Q: Two sequences frame this discussion. The target is a cupin domain-containing protein from Paenibacillus: MTSHQTVPNERIVILNRYAEREWITVFPGEDVSIRVKGEDVNGEYTFLDLVEGPGKGTFIHYHEESDEIIHIIEGVAHIHLNGKEFDAVAGDIIVIPRGVAHGFINLTDSRLCMSIMYTPSGLENMFSDVIGKSKEEVVELVTTKYKTFIVGPLNNN
The starting binder is a nanobody: QVQLQESGGGLVQAGGSLRLSCAASGTTLGKYIVGWYRQAPGKQREWVAGIFRSGRTAYADFVKGRFTISRDNAKNTVFLQMNSLKPEDTAVYYCNRIWLSRDDKPVPWGKGTQVTVSS

Backbone model:
């Protein structure tokens, strides 16, 4: 339960307590907690936490309409960004401008925890929209509704 | 073994048209989501258009109604009709089926087909 204070023009003061995070499982081994919904901040941004189990991650993709800021909280992310690869560790921040191809994968045997901001908001809704859908339906949905385009596999095998 | 072969590129003046073809062997394209992509020198590969199993299509915003993706299942071929071409459309164009799982074996990119639009 999130505590709110109402301010003029439908802006609200938000306290989202870490211990009260609510989690959804998007795919096996991939959990998301929406910390700030875009609808509560005039569509200006969203924050979420993402947990990736071992071997979990994304394709190489880009978001046409939002910047993405990733803050590594725990574990190690193997990052693909703009044609480069590197590891990011707890404390690191990665700023990914809209349109820039990126992906990440947890290649370790421990969990990876990240906080992600998107600005402007909208992409936070993608995580709930894809629950229960086939992989083909997910690709169509993220492409058509969320302007998120897959441009390569994460592994080049 | 799956192979993709792009063709139909060339040199064209601004405002002109080209029709690209994506032919496949070792797979039936009609059973997959197929995308067209492009890559200009010094830039990342970007998505241009897609055709889904439902037959629904989607386009990047920069297309703005100028391009049309279509599929001919009898020929196992996907097309990209490009009209009102601009110099900014100059790139190598590729097709590929869309990956649905990280466990899927990736289909190697073809050589692409060069589109050059002169002003």
């Amino acid at each position: 339960m999130t505590s709110h204070q109402t301010v003029p023009n439908e802006r609200i003061v938000i306290l989202n307590r870490y211990a009260e995070r609510e989690w959804i499982t998007v795919f096996p081994g991939e959990d998301v907690s929406i910390r700030v919904k875009g609808e509560d901040v005039n569509g200006e941004y969203t924050f979420l936490d993402l947990v990736e189990g071992p071997g979990k991650g994304t394709f190489i993709h880009y978001h046409e309409e939002s910047d993405e800021i990733i803050h590594i909280i725990e574990g190690v992310a193997h990052i693909h960004l703009n044609g480069k690869e590197f590891d990011a560790v707890a404390g690191d921040i990665i700023v990914i401008p809209r349109g820039v191809a990126h992906g990440f994968i947890n290649l370790t045997d421990s969990r990876l925890c990240m906080s992600i901001m998107y600005t402007p908001s909208g992409l936070e809704n993608m995580f709930s929209d894809v629950i229960g859908k086939s992989k083909e339906e997910v690709v169509e949905l993220v492409t058509t509704k969320y302007k998120t385009f897959i441009v390569g596999p994460l592994n080049n095998n | 073994q799956v192979q993709l072969q792009e063709s139909g590129g060339g040199l064209v003046q601004a405002g002109g048209s080209l029709r690209l073809s994506c032919a496949a062997s070792g797979t039936t394209l009609g059973k997959y989501i197929v995308g067209w992509y492009r890559q200009a020198p010094g830039k990342q590969r970007e998505w241009v258009a897609g055709i889904f199993r439902s037959g629904r299509t989607a386009y990047a915003d920069f297309v703005k109604g100028r391009f049309t993706i279509s599929r001919d299942n009898a020929k196992n071929t996907v097309f990209l009709q490009m009209n009102s071409l601009k110099p900014e459309d100059t790139a190598v164009y590729y097709c590929n089926r869309i990956w649905l799982s990280r466990d899927d074996k990736p289909v190697p990119w073809g050589k692409g087909t060069q589109v050059t639009v002169s002003s």
Residues are numbered sequentially along each chain, not by an antibody scheme. Which surface does the binder occupy?

A: In the starting model, it covers a helical stretch of the target (Lys135, Glu136, Val139, Glu140, Thr143, Thr144), the neighboring strand from Phe149 to Gly152, and nearby loops. The binder's Phe52 lies on Glu140 and the two threonines, while its Trp99 covers Phe59 and Ile150 to Pro153. Its Arg53 and Arg56 form salt bridges with Glu136 and Glu140. From the framework, Gln44 hydrogen-bonds to the backbone of Gly99 and Ala101, and Asp61 pairs with Lys147. Nothing here was measured in a laboratory: the structures and the binding outcomes are all computed.

Q: Round one is S54L + S101N, in CDR2 and CDR3. Does it leave the target bound more firmly than the incumbent does?

A: No, much less firmly, by prediction, so the starting design remains the incumbent. Ser101 had hydrogen-bonded to the target's Lys135, while Ser54 had no steady contact. The variant has no dependable modelled placement, so its contacts cannot say which mutation matters more.

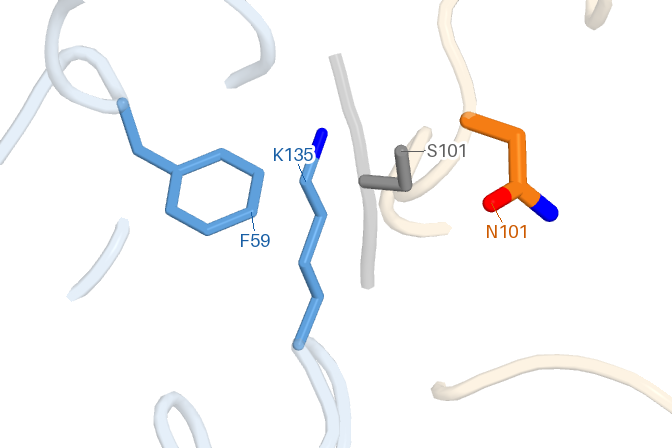
S101N in close-up, with the old side chain gray, the new one orange, and the target's Phe59 and Lys135 blue. Each close-up shows one of several predicted models, with close polar atoms joined by dashes; only those that persist from model to model count as bonds in the text.

Q: Should I98L + R102Y, both in CDR3, be considered a gain-of-binding variant?

A: No, it is predicted to lose binding heavily, and the incumbent stays. Ile98 had rested on the target's Val139 and Ile150. Arg102 had hydrogen-bonded to the backbone of Gly55 and Gly57, though close to the like-charged Lys56. With no reliable pose for the variant, the cause stays open.

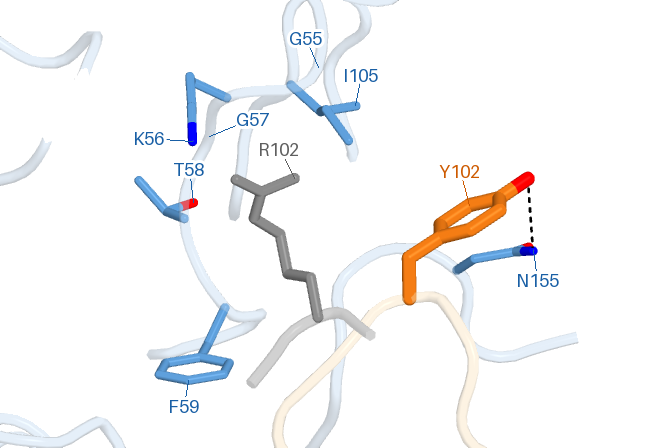
R102Y in close-up, with target residues including Lys56, Gly57 and Phe59.

Q: If R56G + L100G is tried, in CDR2 and CDR3, what outcome for binding is anticipated?

A: A predicted decline, so neither mutation is kept. Arg56 loses its salt bridge with the target's Glu140, and residue 100 goes from covering Lys135, Glu136 and Val139 to grazing Lys135. Glycine has no side chain to supply charge or greasy surface, which probably contributes. Arg102 also loses some of its contacts with the target.

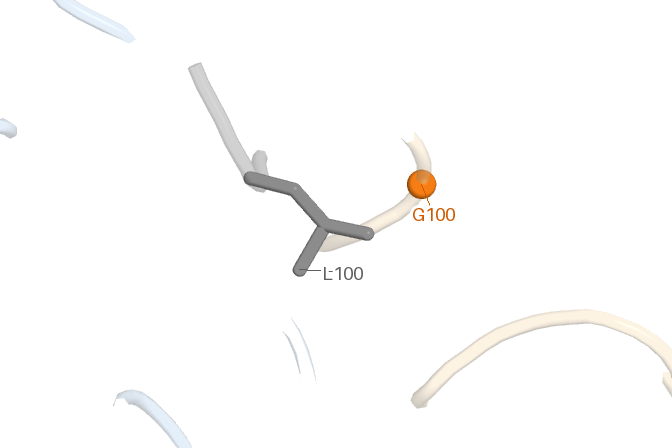
L100G in close-up, with the old binder laid onto the new pose and no target residue near enough to be drawn.

Q: Does S101Y + P106Q, both in CDR3, hold the target more firmly than the incumbent?

A: No, less firmly, according to the prediction, and the incumbent is unchanged. Ser101 had its hydrogen bond to the target's Lys135; Pro106 made only marginal contact. Tyrosine is much bulkier than serine and may fit poorly, but the variant's placement is too uncertain to show that.

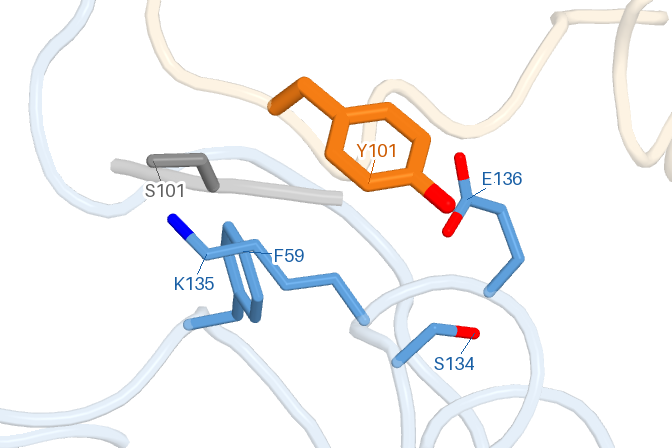
S101Y in close-up, laid onto the earlier design's pose, with the target's Phe59, Ser134, Lys135 and Glu136.

Q: Is F52N + S101E, in CDR2 and CDR3, a gain-of-binding variant?

A: No, it is predicted to lose binding, and the starting design still leads. Phe52 had lain on the target's Glu140, Thr143 and Thr144; Asn52 makes only slight contact with Phe149 and Ile150. Glu101 finds no steady partner. The whole binder shifts, perhaps because a small polar side chain cannot replace the aromatic ring.

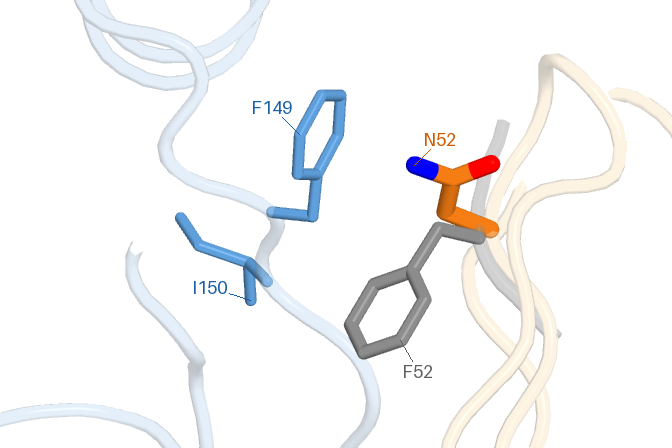
F52N in close-up, with the old binder laid onto the new pose and the target's Phe149 and Ile150 drawn.

Q: What would R56K + R102D, in CDR2 and CDR3, be expected to do for binding?

A: An improvement is predicted, and both mutations are carried forward in a new incumbent. Lys56 keeps the salt bridge with the target's Glu140. Arg102 gives up its contacts around Gly55 to Phe59, and Asp102 instead forms a salt bridge with Lys135. Exchanging a positive charge near the target's Lys56 for a negative one near Lys135 plausibly helps, although the two mutations were not separated.

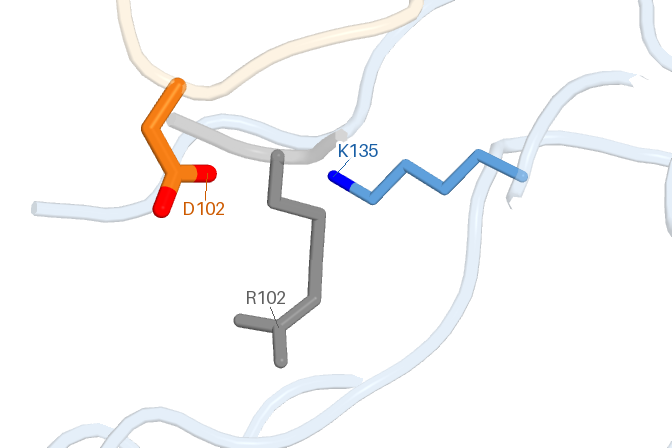
R102D in close-up, with the old binder laid onto the new pose and the target's Lys135 drawn.

Q: Against this new incumbent, does L100V + S101D in CDR3 bind more firmly?

A: No, just about as firmly, by prediction, so neither is adopted. Val100 keeps contact with the target's Glu136 but not Lys135, while the binder's Ile98 gains Val139. Asp101 has no steady contact, as Ser101 had none in this incumbent. The small exchange of greasy contacts may simply balance out.

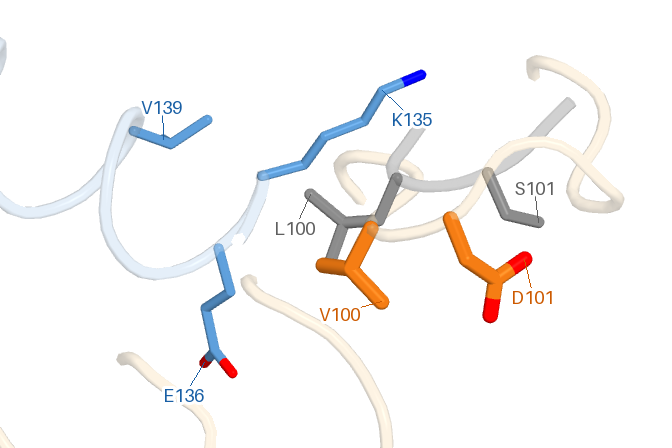
L100V and S101D in close-up, with the target's Lys135, Glu136 and Val139.

Q: Should G30S + S101D, in CDR1 and CDR3, count as a gain of binding?

A: No, binding is predicted to be neutral, and the incumbent stands. Residue 30 touches nothing steadily before or after, and Asp101 only grazes the target's Lys135. That lysine is already paired with Asp102, which may leave a second acid little to add.

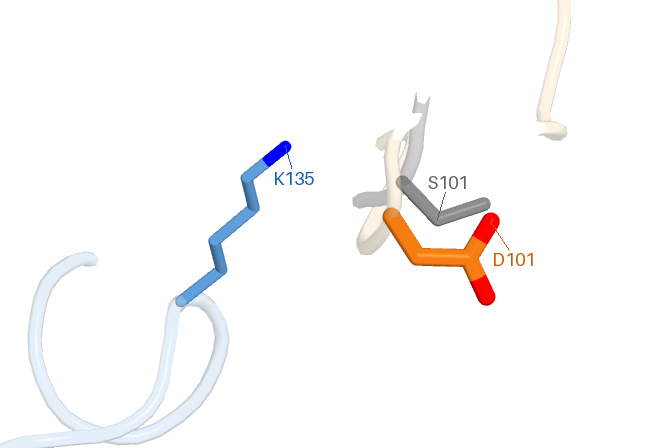
S101D in close-up, with the target's Lys135.

Q: Now F52N alone, in CDR2. What outcome is anticipated?

A: A large predicted decline, so Phe52 stays. As a single mutation, this isolates the position: contact with the target's Glu140, Thr143 and Thr144 gives way to slight contact with Phe149 and Ile150, and the pose changes. The likely reason is the loss of a broad aromatic surface.

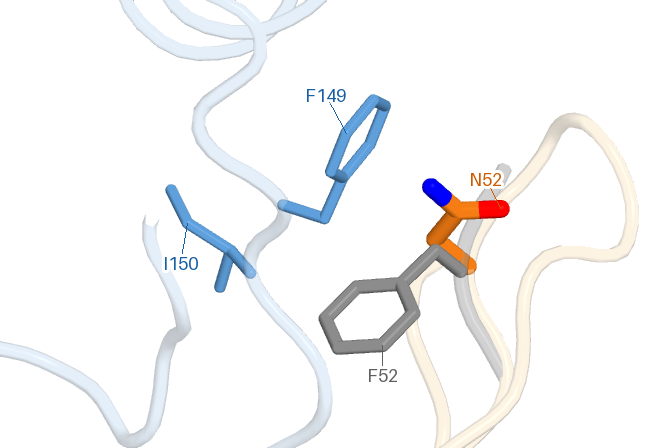
F52N in close-up, with the old binder laid onto the new pose and the target's Phe149 and Ile150 drawn.

Q: Does S101D + K105E, both in CDR3, bind more firmly than the incumbent?

A: No, about equally firmly, in the prediction, and the incumbent is kept. Asp101 again only brushes the target's Lys135, and residue 105 has no steady contact with either side chain. Ile98 gains contact with Val139, but with no clear benefit.

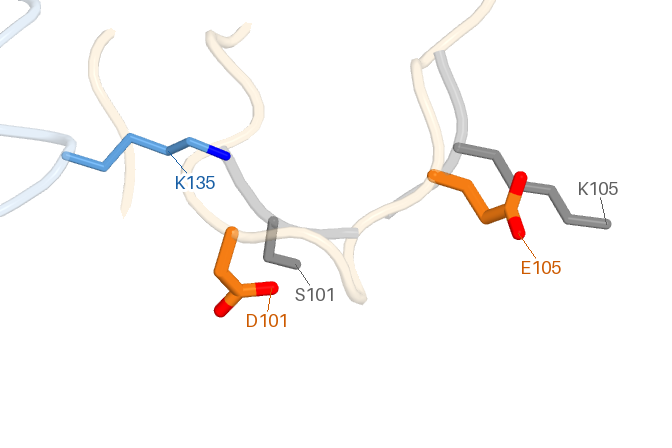
S101D and K105E in close-up, with the target's Lys135.

Q: Is F52T + D102Q, in CDR2 and CDR3, a gain-of-binding variant?

A: No, it is predicted to lose binding heavily, and neither mutation is kept. Thr52 moves to the target's Phe149 in a changed pose, leaving the helix contacts of Phe52. Gln102 loses the salt bridge with Lys135, as expected for an uncharged side chain. Their shares of the loss cannot be separated.

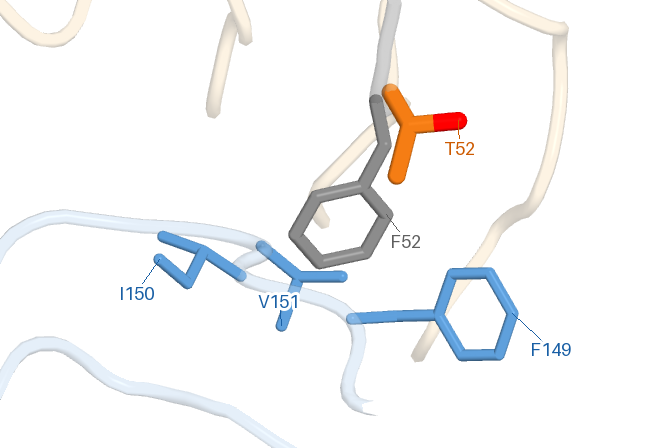
F52T in close-up, with the old binder laid onto the new pose and the target's Phe149, Ile150 and Val151 drawn.

Q: What is anticipated for F52N + W99F, in CDR2 and CDR3?

A: A large decline, by prediction, with the incumbent unchanged. Asn52 only skims the target's Thr143, Phe149 and Ile150, and Phe99 loses the contact Trp99 had with Pro153. The pose shifts too. F52N alone already does great harm, so this round says little about W99F itself.

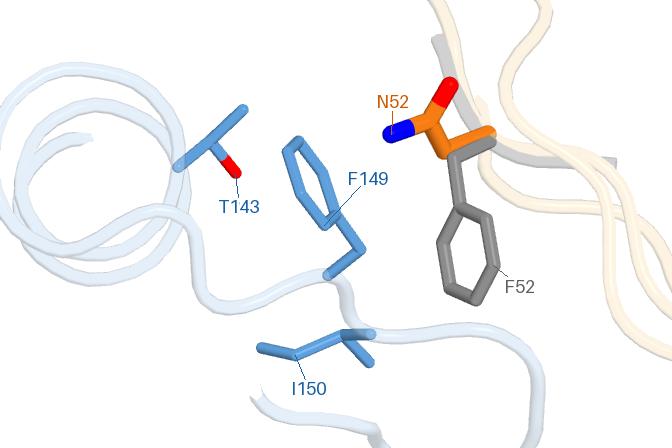
F52N in close-up, with the old binder laid onto the new pose and the target's Thr143, Phe149 and Ile150 drawn.

Q: Does F52L + R53Q, adjacent in CDR2, improve the hold on the target?

A: No, the hold is predicted to be far weaker, and the incumbent remains. Phe52 had covered Glu140, Thr143 and Thr144, and Arg53 had a salt bridge with the target's Glu136. Glutamine carries no charge to keep that bridge, but the variant lacks a trustworthy pose, so the damage cannot be divided between the two.

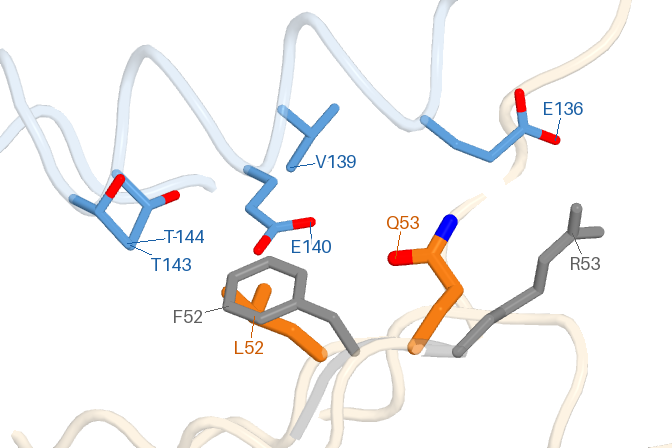
F52L and R53Q in close-up, with the target's Glu136, Val139, Glu140, Thr143 and Thr144.

Q: Should I33P + L100V, in CDR1 and CDR3, be considered a gain of binding?

A: Yes, it is predicted to gain binding, and both mutations join the incumbent. Pro33 gives up the contacts Ile33 had with the target's Glu136 and Val139, but Val100 now covers Lys135, Glu136 and Val139. Trp99 gains Ile150 and Val151, and Ser54 gains a hydrogen bond to Glu140. Asp102 loses its salt bridge with Lys135. The added contacts may outweigh the lost ones, but neither mutation can claim the credit alone.

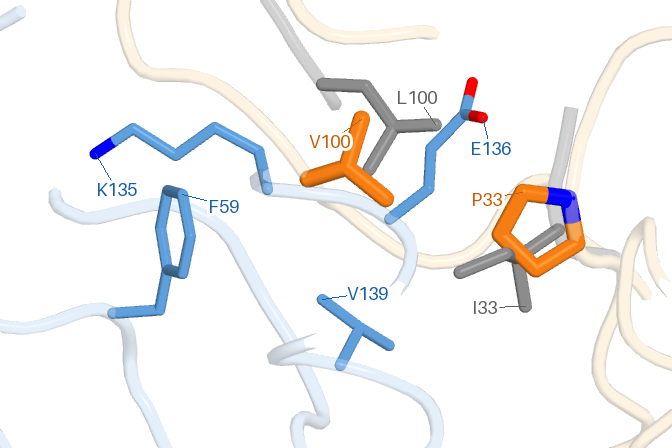
I33P and L100V in close-up, with the target's Phe59, Lys135, Glu136 and Val139.

Q: What would P33V + D102S, in CDR1 and CDR3, do to binding?

A: A large decline is predicted, so Pro33 and Asp102 stay. Val33 only grazes the target's Val139, Ser102 loses a marginal contact with Phe59 and Asn157, and Trp99 loses Ile150. These changes look too small to explain so large a drop.

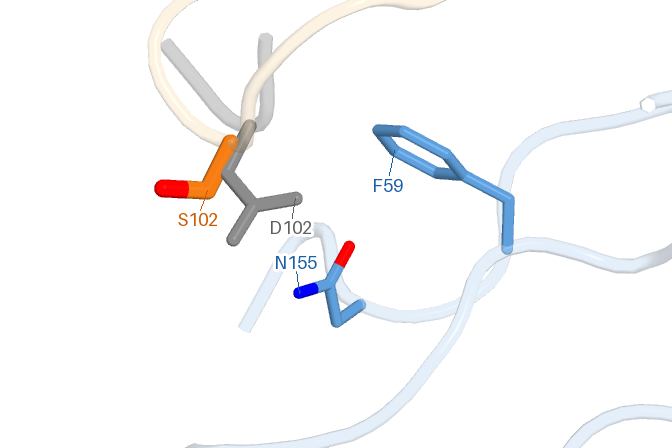
D102S in close-up, with the target's Phe59 and Asn155.

Q: And S101D alone, in CDR3: does it bind more firmly than the incumbent?

A: Yes, more firmly, by prediction, and it is carried forward. Ser101 had barely met the target's Phe59; Asp101 forms a salt bridge with Lys135. In this incumbent that lysine had lost its partner Asp102, which may be why an acid at 101 helps here but was neutral earlier. Trp47 gains contact with Tyr62 and Asp102 with Phe59, while Tyr37 loses its hydrogen bond to the backbone of Ile150.

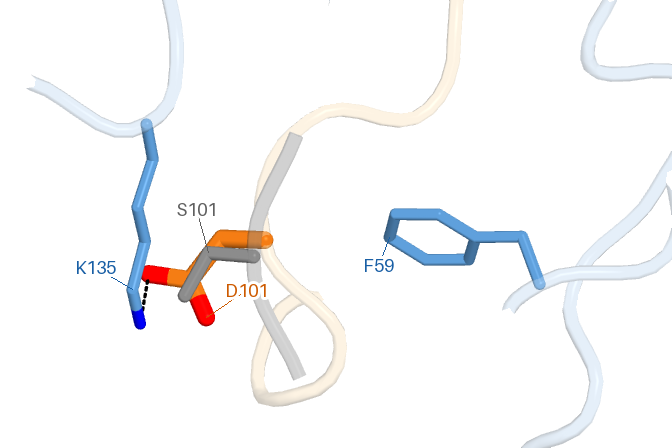
S101D in close-up, with the target's Phe59 and Lys135.

Q: Which design stands as the overall best?

A: The one carrying I33P + R56K + L100V + S101D + R102D, predicted to bind far better than the start, with a confidently modelled interface.
Final binder: QVQLQESGGGLVQAGGSLRLSCAASGTTLGKYPVGWYRQAPGKQREWVAGIFRSGKTAYADFVKGRFTISRDNAKNTVFLQMNSLKPEDTAVYYCNRIWVDDDDKPVPWGKGTQVTVSS

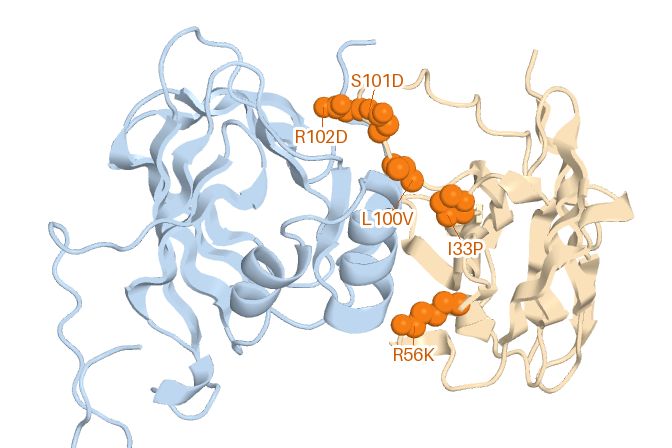
The whole final complex, with the target pale blue, the binder pale orange, and the side chains that differ from the start as orange spheres.

Q: What, then, does this target want from a binder?

A: The predictions favor a broad aromatic at 52 against the target's helix, around Val139 to Thr144. Asparagine there fails on its own; threonine and leucine fail only in company, so their verdicts are less certain. They also favor keeping Trp99 over Phe59 and Ile150 to Pro153, though its replacement was never tested alone.

Charge should oppose charge. Arg53 suits Glu136, and a basic residue at 56 suits Glu140. Lys135 wants an acid: Asp102 met it first, Asp101 later, and having both acids near it showed no added benefit while Asp102 held the bridge. Asparagine, tyrosine and glutamate at 101 all came in losing pairs, so they remain doubtful rather than excluded.

At 100, a compact greasy side chain such as valine fits beside Lys135, Glu136 and Val139, whereas glycine leaves that surface bare. Proline at 33 is favored only alongside Val100. Gln44, Trp47 and Asp61 also support the modelled interface, but no round tested them. The main things to avoid are shrinking residue 52 to a small polar side chain and leaving Lys135 without an acidic partner.